# Side-chain changes in a nanobody against a family 25 glycoside hydrolase

The target is a glycoside hydrolase family 25 protein from Bacillales.

Target sequence: MQSRSESDVKGIDVSHWEGKIDWEKVKLEGFQFAYVKASESTSTKDPNFSRNVNGAKAAGLLVGAYHFARPDKNKASDEAEHFVSFLTQYPTDLLPVLDLEEPEDPKKISVTALVQWVQSFINVVKGKTGRDVMLYTGS

Starting nanobody, numbered sequentially along the chain: QVQLVESGGGLVQAGDSLRLSCAASGRTDSIVMMGWFRQAPGKERERVASIILRTGKTDYADSVKGRFTISRDNAKRTLYLQMNTLKPEDTAVYYCAAVDEAIRAYWGQGTQVTVSS

Predicted complex (target, then binder):
Amino acid sequence: MQSRSESDVKGIDVSHWEGKIDWEKVKLEGFQFAYVKASESTSTKDPNFSRNVNGAKAAGLLVGAYHFARPDKNKASDEAEHFVSFLTQYPTDLLPVLDLEEPEDPKKISVTALVQWVQSFINVVKGKTGRDVMLYTGS
Amino acid sequence: QVQLVESGGGLVQAGDSLRLSCAASGRTDSIVMMGWFRQAPGKERERVASIILRTGKTDYADSVKGRFTISRDNAKRTLYLQMNTLKPEDTAVYYCAAVDEAIRAYWGQGTQVTVSS
Repeated sequence: MQSRSESDVKGIDVSHWEGKIDWEKVKLEGFQFAYVKASESTSTKDPNFSRNVNGAKAAGLLVGAYHFARPDKNKASDEAEHFVSFLTQYPTDLLPVLDLEEPEDPKKISVTALVQWVQSFINVVKGKTGRDVMLYTGS
Repeated sequence: QVQLVESGGGLVQAGDSLRLSCAASGRTDSIVMMGWFRQAPGKERERVASIILRTGKTDYADSVKGRFTISRDNAKRTLYLQMNTLKPEDTAVYYCAAVDEAIRAYWGQGTQVTVSS
């Protein structure tokens, strides 16, 4: 029976906050994949997305895109459609990621509503791109 | 649901060549990268070579550059490692590995390569 190991693959995640990235140095340090911020909310675009995707690919990294969720502010479908516009424009090898951090005010959205929001987001991305979405929650 | 089976290992003399194969089966259409690792007795497992399947881009450990070549067949179901100018230091169990689009790693059971002086 073949076993799986998920801890053998080293990666980083980046956004515009990291500025210019030396992707050759990242590769030399042993990183094999990068997640690059594409979008946030309904209209925010990460201004370094194209540069980061292209740089990571050129250095021989596997690349994926992520979206920063604002479930306390927007409908899941609106955020998913925003993210999908990046996914269709910039194909990547790794599954797209929904970055779900702690909301500013936890009382703005119930746990039940949050779960439904996440399921709706994932369903829209799957329906429009055919791809599953991985969830990232920080801590 | 990805199975990897290595073959082609054996006992050879220093300076000889050997070709390892890795047959992949199961749900292989989600695999995005494959590679070879090795583990010598008493040492940590180390990466030998890797290939990104979509682009064919390869990467090699410094200790094997110029001697080893990673490749795939046209059907992209078999991974190869051509090992030329073998040295006793290349003696190890060689493992095939794959990474899928969800960053899950799959490993074969390994094949022994022994290089005598």

All structures and binding effects described here are computed, and none has been measured.

## Step 1: Arg54Ser

Arg54, in the binder's CDR2 loop, becomes serine, and computed binding goes up. The arginine forms a salt bridge with target Asp93 but also lies near the positive charge of target Lys57. Serine engages Asp93 through a hydrogen bond, so the gain plausibly comes from keeping a polar contact while shedding the repulsion. This design becomes the incumbent, the best so far and the basis for further changes.

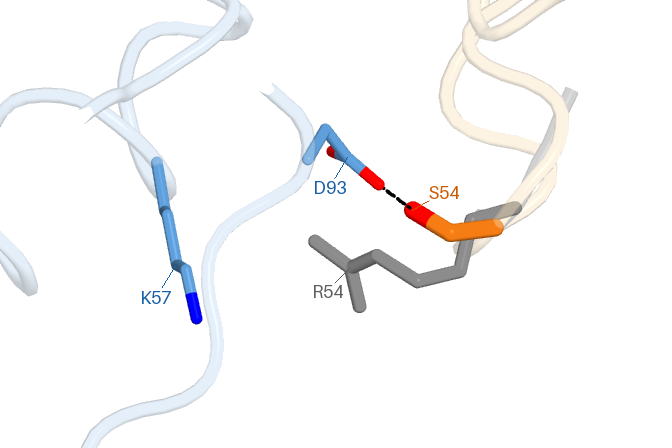
Arg54Ser is shown with the old side chain in gray, the new one in orange, and target Lys57 and Asp93 in blue. These views use one predicted model apiece and draw its polar contacts as dashes; the discussion ignores those that don't recur across predictions.

## Step 2: Ile52Val

Shortening CDR2 residue Ile52 to valine leaves computed binding about level. Isoleucine rests against target Gly60 and Leu62, whereas valine retains only Leu62. The reach to Gly60 appears to add little, and the incumbent stands.

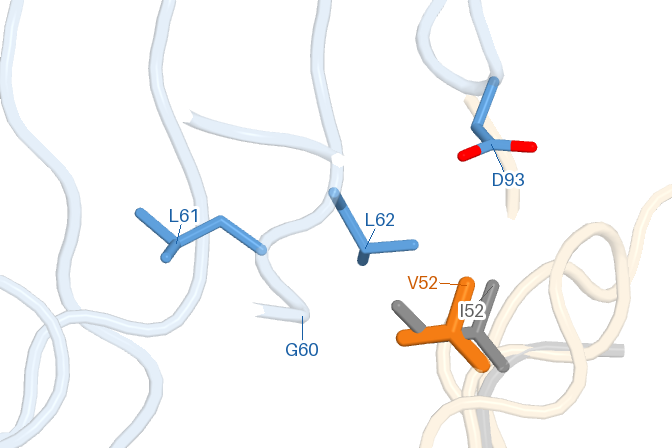
Ile52Val is shown beside target Gly60, Leu61, Leu62 and Asp93.

## Step 3: Ile103Thr

With threonine replacing Ile103 in CDR3, computed binding is essentially unchanged. Isoleucine sits in a hydrophobic patch formed by target Val9, Phe33, Tyr35 and Leu94. Threonine keeps just Phe33 and Leu94, but its similar branching at the beta carbon may preserve enough of the fit. Ile103 is retained.

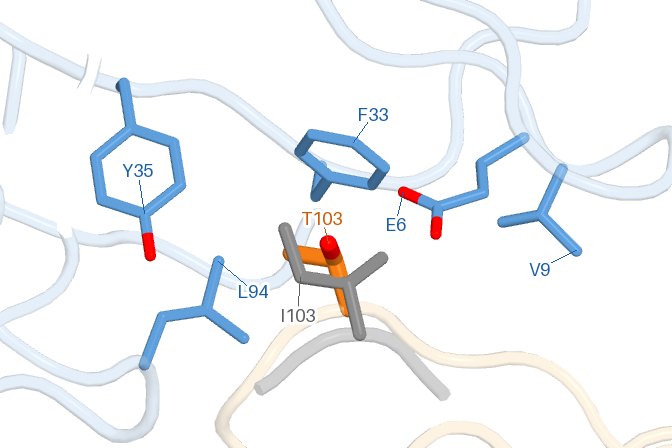
Ile103Thr is shown among target Glu6, Val9, Phe33, Tyr35 and Leu94.

## Step 4: Met33Tyr

Changing Met33 in CDR1 to tyrosine makes no clear difference to computed binding. Both side chains lie against target Leu62, and tyrosine turns methionine's packing contact with target Gln32 into a hydrogen bond. The exchange seems roughly even, and Met33 stays.

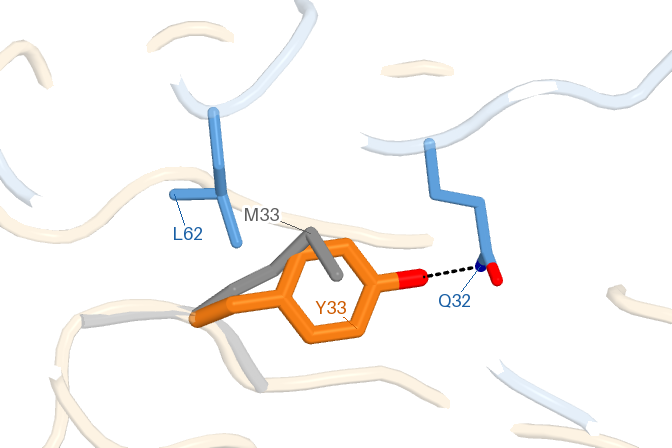
Met33Tyr is shown with target Gln32 and Leu62.

## Step 5: Lys57Tyr

When the binder's own Lys57, in CDR2, becomes tyrosine, computed binding goes up. Lysine hydrogen-bonds to the backbone of target Ala58 and leans on Gly60. Tyrosine bonds to the backbone of Ala59 instead and covers both Ala59 and Gly60, while binder Met33 loses its contact with target Gln32.

Alanine and glycine leave the main chain accessible, and a flat ring probably covers such a surface better than a flexible, charged side chain. Tyr57 joins Ser54 in the incumbent.

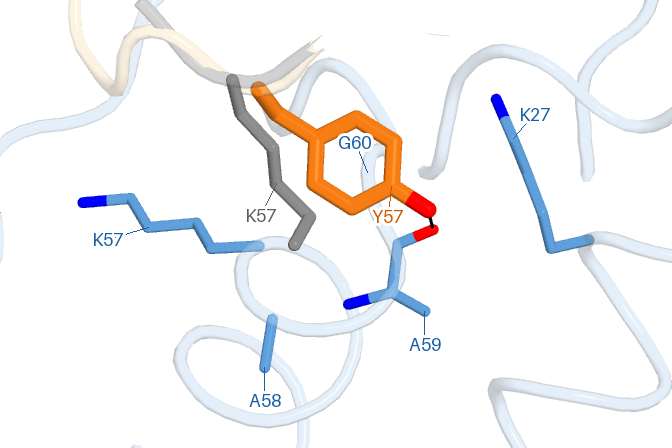
The binder's Lys57Tyr is shown with target Lys27, Lys57, Ala58, Ala59 and Gly60.

## Step 6: Tyr57Phe

The new Tyr57 is changed to phenylalanine, and computed binding holds steady. Removing the hydroxyl removes the hydrogen bond to the target backbone, but the ring still covers Ala59 and Gly60. This suggests that the ring matters more than the hydrogen bond in the preceding gain. The incumbent keeps tyrosine.

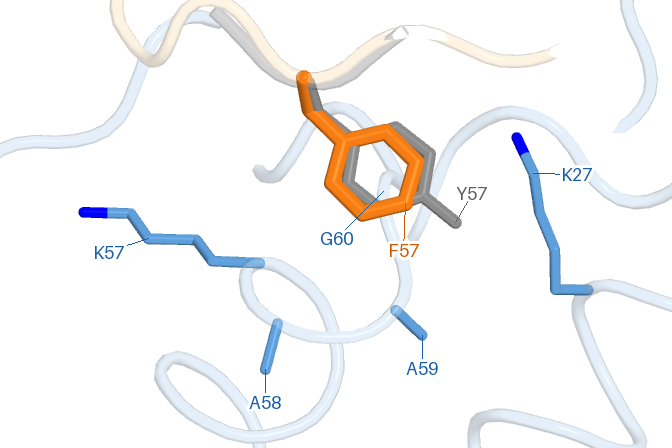
Tyr57Phe is shown with target Lys27, Lys57, Ala58, Ala59 and Gly60.

## Step 7: Asp100Leu

Leucine in place of CDR3 residue Asp100 sends computed binding down. Either side chain only grazes target Leu94, and binder Ile103 even gains a contact with target Met134, so the contacts do not explain the loss. A polar residue may simply suit this part of the loop better. Asp100 remains.

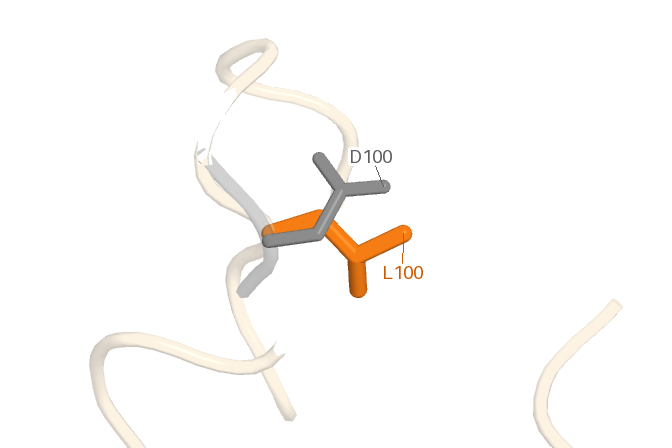
Asp100Leu is shown with no target residue close enough to draw.

## Step 8: Asp100Asn

Asparagine at the same position leaves computed binding about where it is. Like aspartate, it makes only glancing contact with target Leu94. Taken with the leucine result, this suggests that polarity or shape matters more here than negative charge. The change is not adopted.

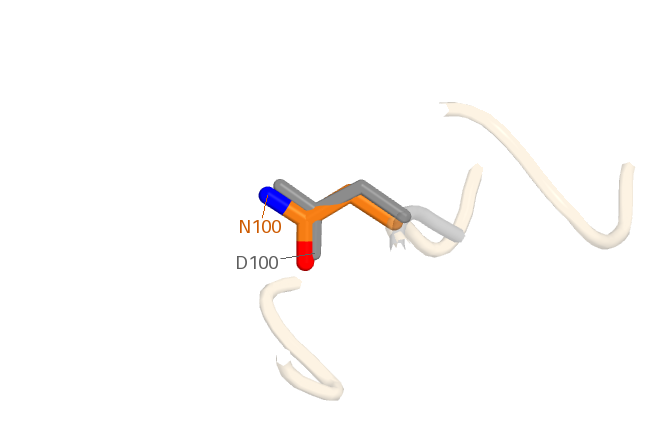
Asp100Asn is shown without target residues, none being near enough to draw.

## Step 9: Ile52Met

Binder Ile52 becomes methionine, and computed binding goes down. In the incumbent, isoleucine touches target Gly60, Leu61 and Leu62, and methionine touches the same residues, so contacts alone offer no explanation. Since valine is tolerated, the site may prefer a compact, beta-branched side chain to a long one that gives up more freedom when held in place. Ile52 is kept.

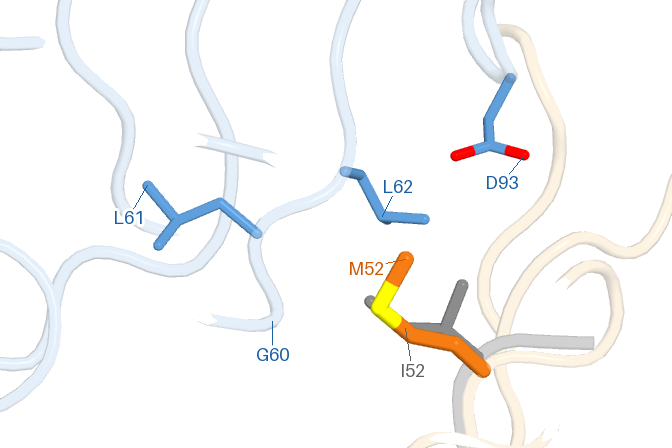
Ile52Met is shown beside target Gly60, Leu61, Leu62 and Asp93.

## Step 10: Ala105Arg

With Ala105 in CDR3 changed to arginine, computed binding goes up. Alanine has no persistent contact with the target in the incumbent. Arginine forms a salt bridge with target Asp8, lies against Val9 and hydrogen-bonds to Gln32. Its long aliphatic stem and charged tip seem well matched to this mixed surface, although the change does not separate their contributions. Arg105 is carried forward with Ser54 and Tyr57.

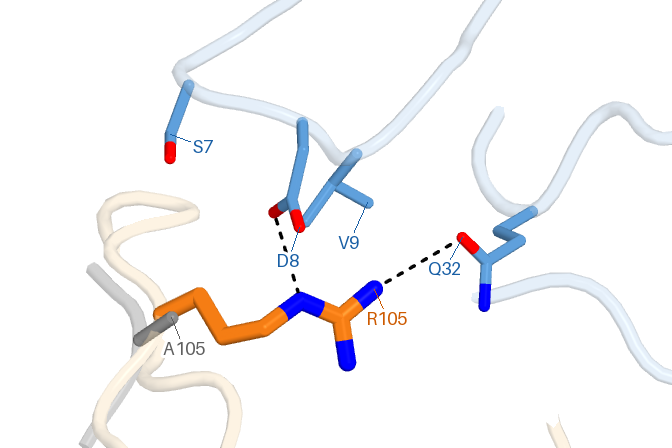
Ala105Arg is shown with target Ser7, Asp8, Val9 and Gln32.

## Step 11: Ile103Val

Trimming binder Ile103 to valine has little effect on computed binding. Valine gives up isoleucine's contacts with target Glu6 and Tyr35 but keeps Val9, Phe33 and Leu94. Elsewhere, binder Asp59 gains packing against target Lys27. As with threonine, a smaller beta-branched residue appears sufficient, and the incumbent is unchanged.

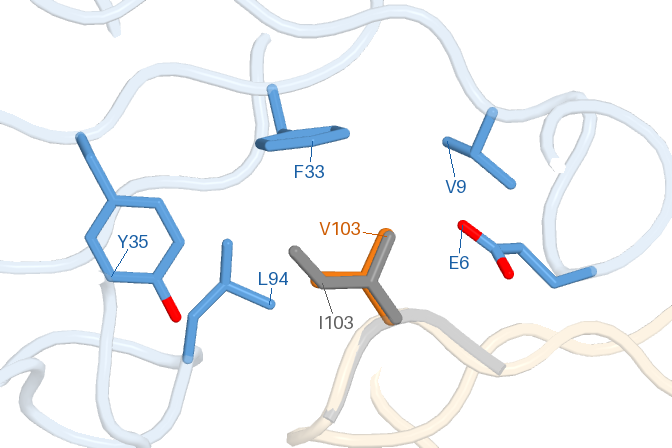
Ile103Val is shown among target Glu6, Val9, Phe33, Tyr35 and Leu94.

## Step 12: Val32Ala

Alanine replaces Val32 in CDR1, and computed binding stays level. Valine contacts target Leu62 and Asp93, while alanine reaches only Leu62. Packing against Asp93 from this position therefore looks dispensable. Val32 stays in the incumbent.

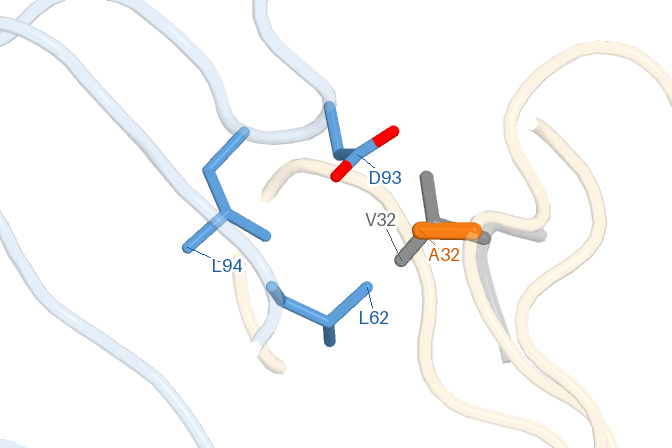
Val32Ala is shown with target Leu62, Asp93 and Leu94.

## Step 13: Ile103Asn

When binder Ile103 becomes asparagine, computed binding goes down. Of isoleucine's target partners only Phe33 remains, and a new contact between binder Val99 and target Leu62 evidently does not compensate. The amide probably gives up favorable interactions with water for little return on this mostly nonpolar patch. The change is discarded.

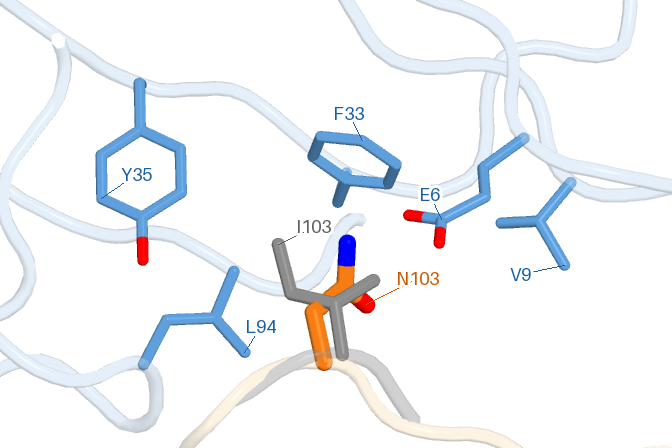
Ile103Asn is shown among target Glu6, Val9, Phe33, Tyr35 and Leu94.

## Step 14: Met33Lys

Swapping binder Met33 for lysine moves computed binding neither clearly up nor down. Lysine preserves the contact with target Leu62 and adds a hydrogen bond to Gln32, but it brings its positive charge near target Lys27. These effects may cancel, and methionine is retained.

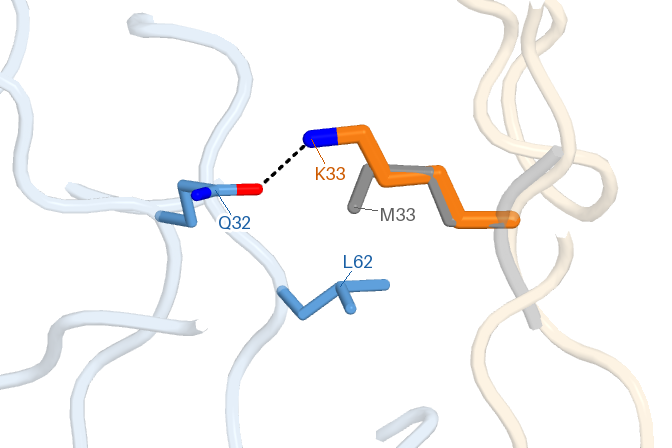
Met33Lys is shown with target Gln32 and Leu62.

## Step 15: Ile103Tyr

Tyrosine in place of binder Ile103 brings computed binding down. The ring keeps target Val9 and Phe33 and reaches Leu62, but loses Glu6, Tyr35 and Leu94. It may be too bulky to settle where isoleucine does, missing the Leu94 contact that valine and threonine both preserve. The incumbent stands.

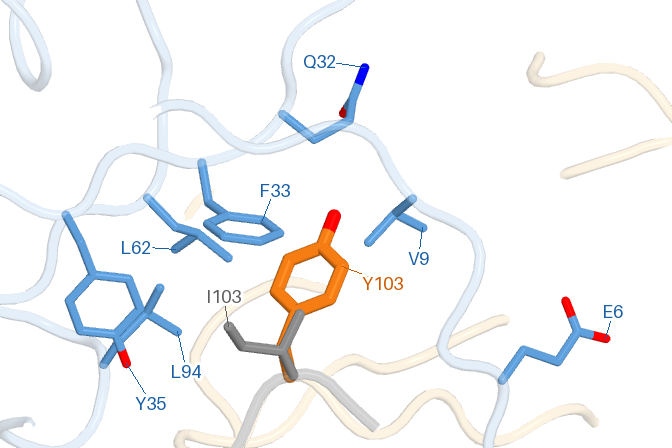
Ile103Tyr is shown among target Glu6, Val9, Gln32, Phe33, Tyr35, Leu62 and Leu94.

## Step 16: Arg105Leu

Binder Arg105 is changed to leucine, and computed binding goes down. The salt bridge to target Asp8, the hydrogen bond to Gln32 and the contact with Val9 all disappear, and leucine merely brushes target Arg4 and Ser7. Hydrophobic bulk seems no substitute for arginine's reach and charged tip, so Arg105 remains.

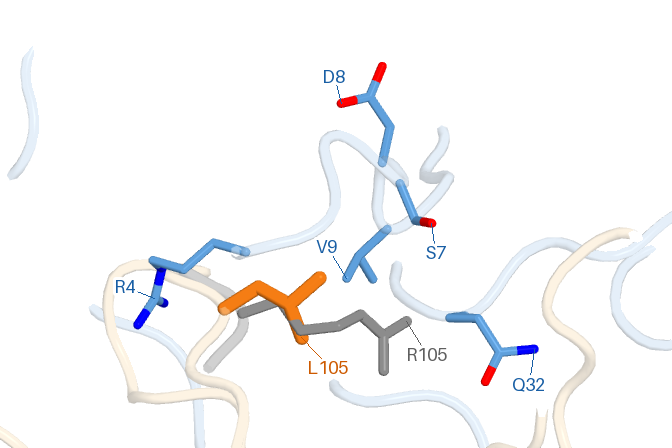
Arg105Leu is shown with target Arg4, Ser7, Asp8, Val9 and Gln32.

## Step 17: Ile103Glu

With glutamate replacing binder Ile103, computed binding goes down sharply. Glutamate keeps target Phe33 and Leu94 but loses Glu6, Val9 and Tyr35. Threonine is tolerated with the same remaining partners, so lost contacts alone are unlikely to explain the drop. A more probable cause is the cost of placing a negative charge in a hydrophobic patch, perhaps compounded by nearby target Glu6. The change is rejected.

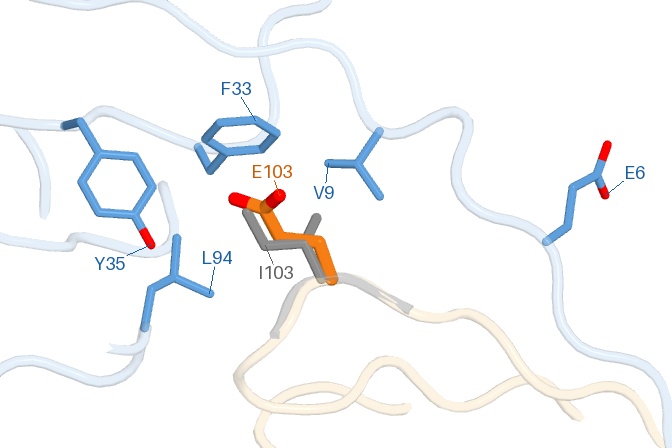
Ile103Glu is shown among target Glu6, Val9, Phe33, Tyr35 and Leu94.

## The design with Arg54Ser, Lys57Tyr and Ala105Arg

The best design overall carries Arg54Ser, Lys57Tyr and Ala105Arg. Its computed binding is far above that of the starting nanobody, and its interface is predicted with confidence.

Final sequence: QVQLVESGGGLVQAGDSLRLSCAASGRTDSIVMMGWFRQAPGKERERVASIILSTGYTDYADSVKGRFTISRDNAKRTLYLQMNTLKPEDTAVYYCAAVDEAIRRYWGQGTQVTVSS

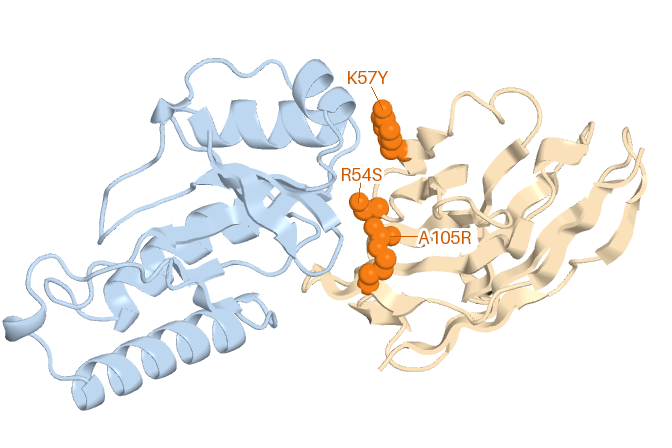
The final complex is shown with the target in pale blue, the binder in pale orange, and the side chains that differ from the start as orange spheres.

## What the target wants from a binder

The predictions favor a small, neutral hydrogen-bonding residue at binder position 54 facing target Asp93, an aromatic ring at 57 over target Ala59 and Gly60, and arginine at 105 reaching target Asp8, Val9 and Gln32. They also favor compact, beta-branched side chains at 52, against target Leu62, and at 103, against target Phe33 and Leu94.

Binder positions 32 and 33 tolerate the changes tried, all of which keep contact with target Leu62. Binder Asp59 and Glu101 form salt bridges with target Lys27 and Arg131, respectively, and Glu101 also pairs its backbone with that of target Leu95. Neither is varied, so their contributions are untested.

The predictions disfavor arginine at 54 near target Lys57, methionine at 52, and leucine at 100 or 105. At 103 they argue against asparagine, tyrosine and, most strongly, glutamate.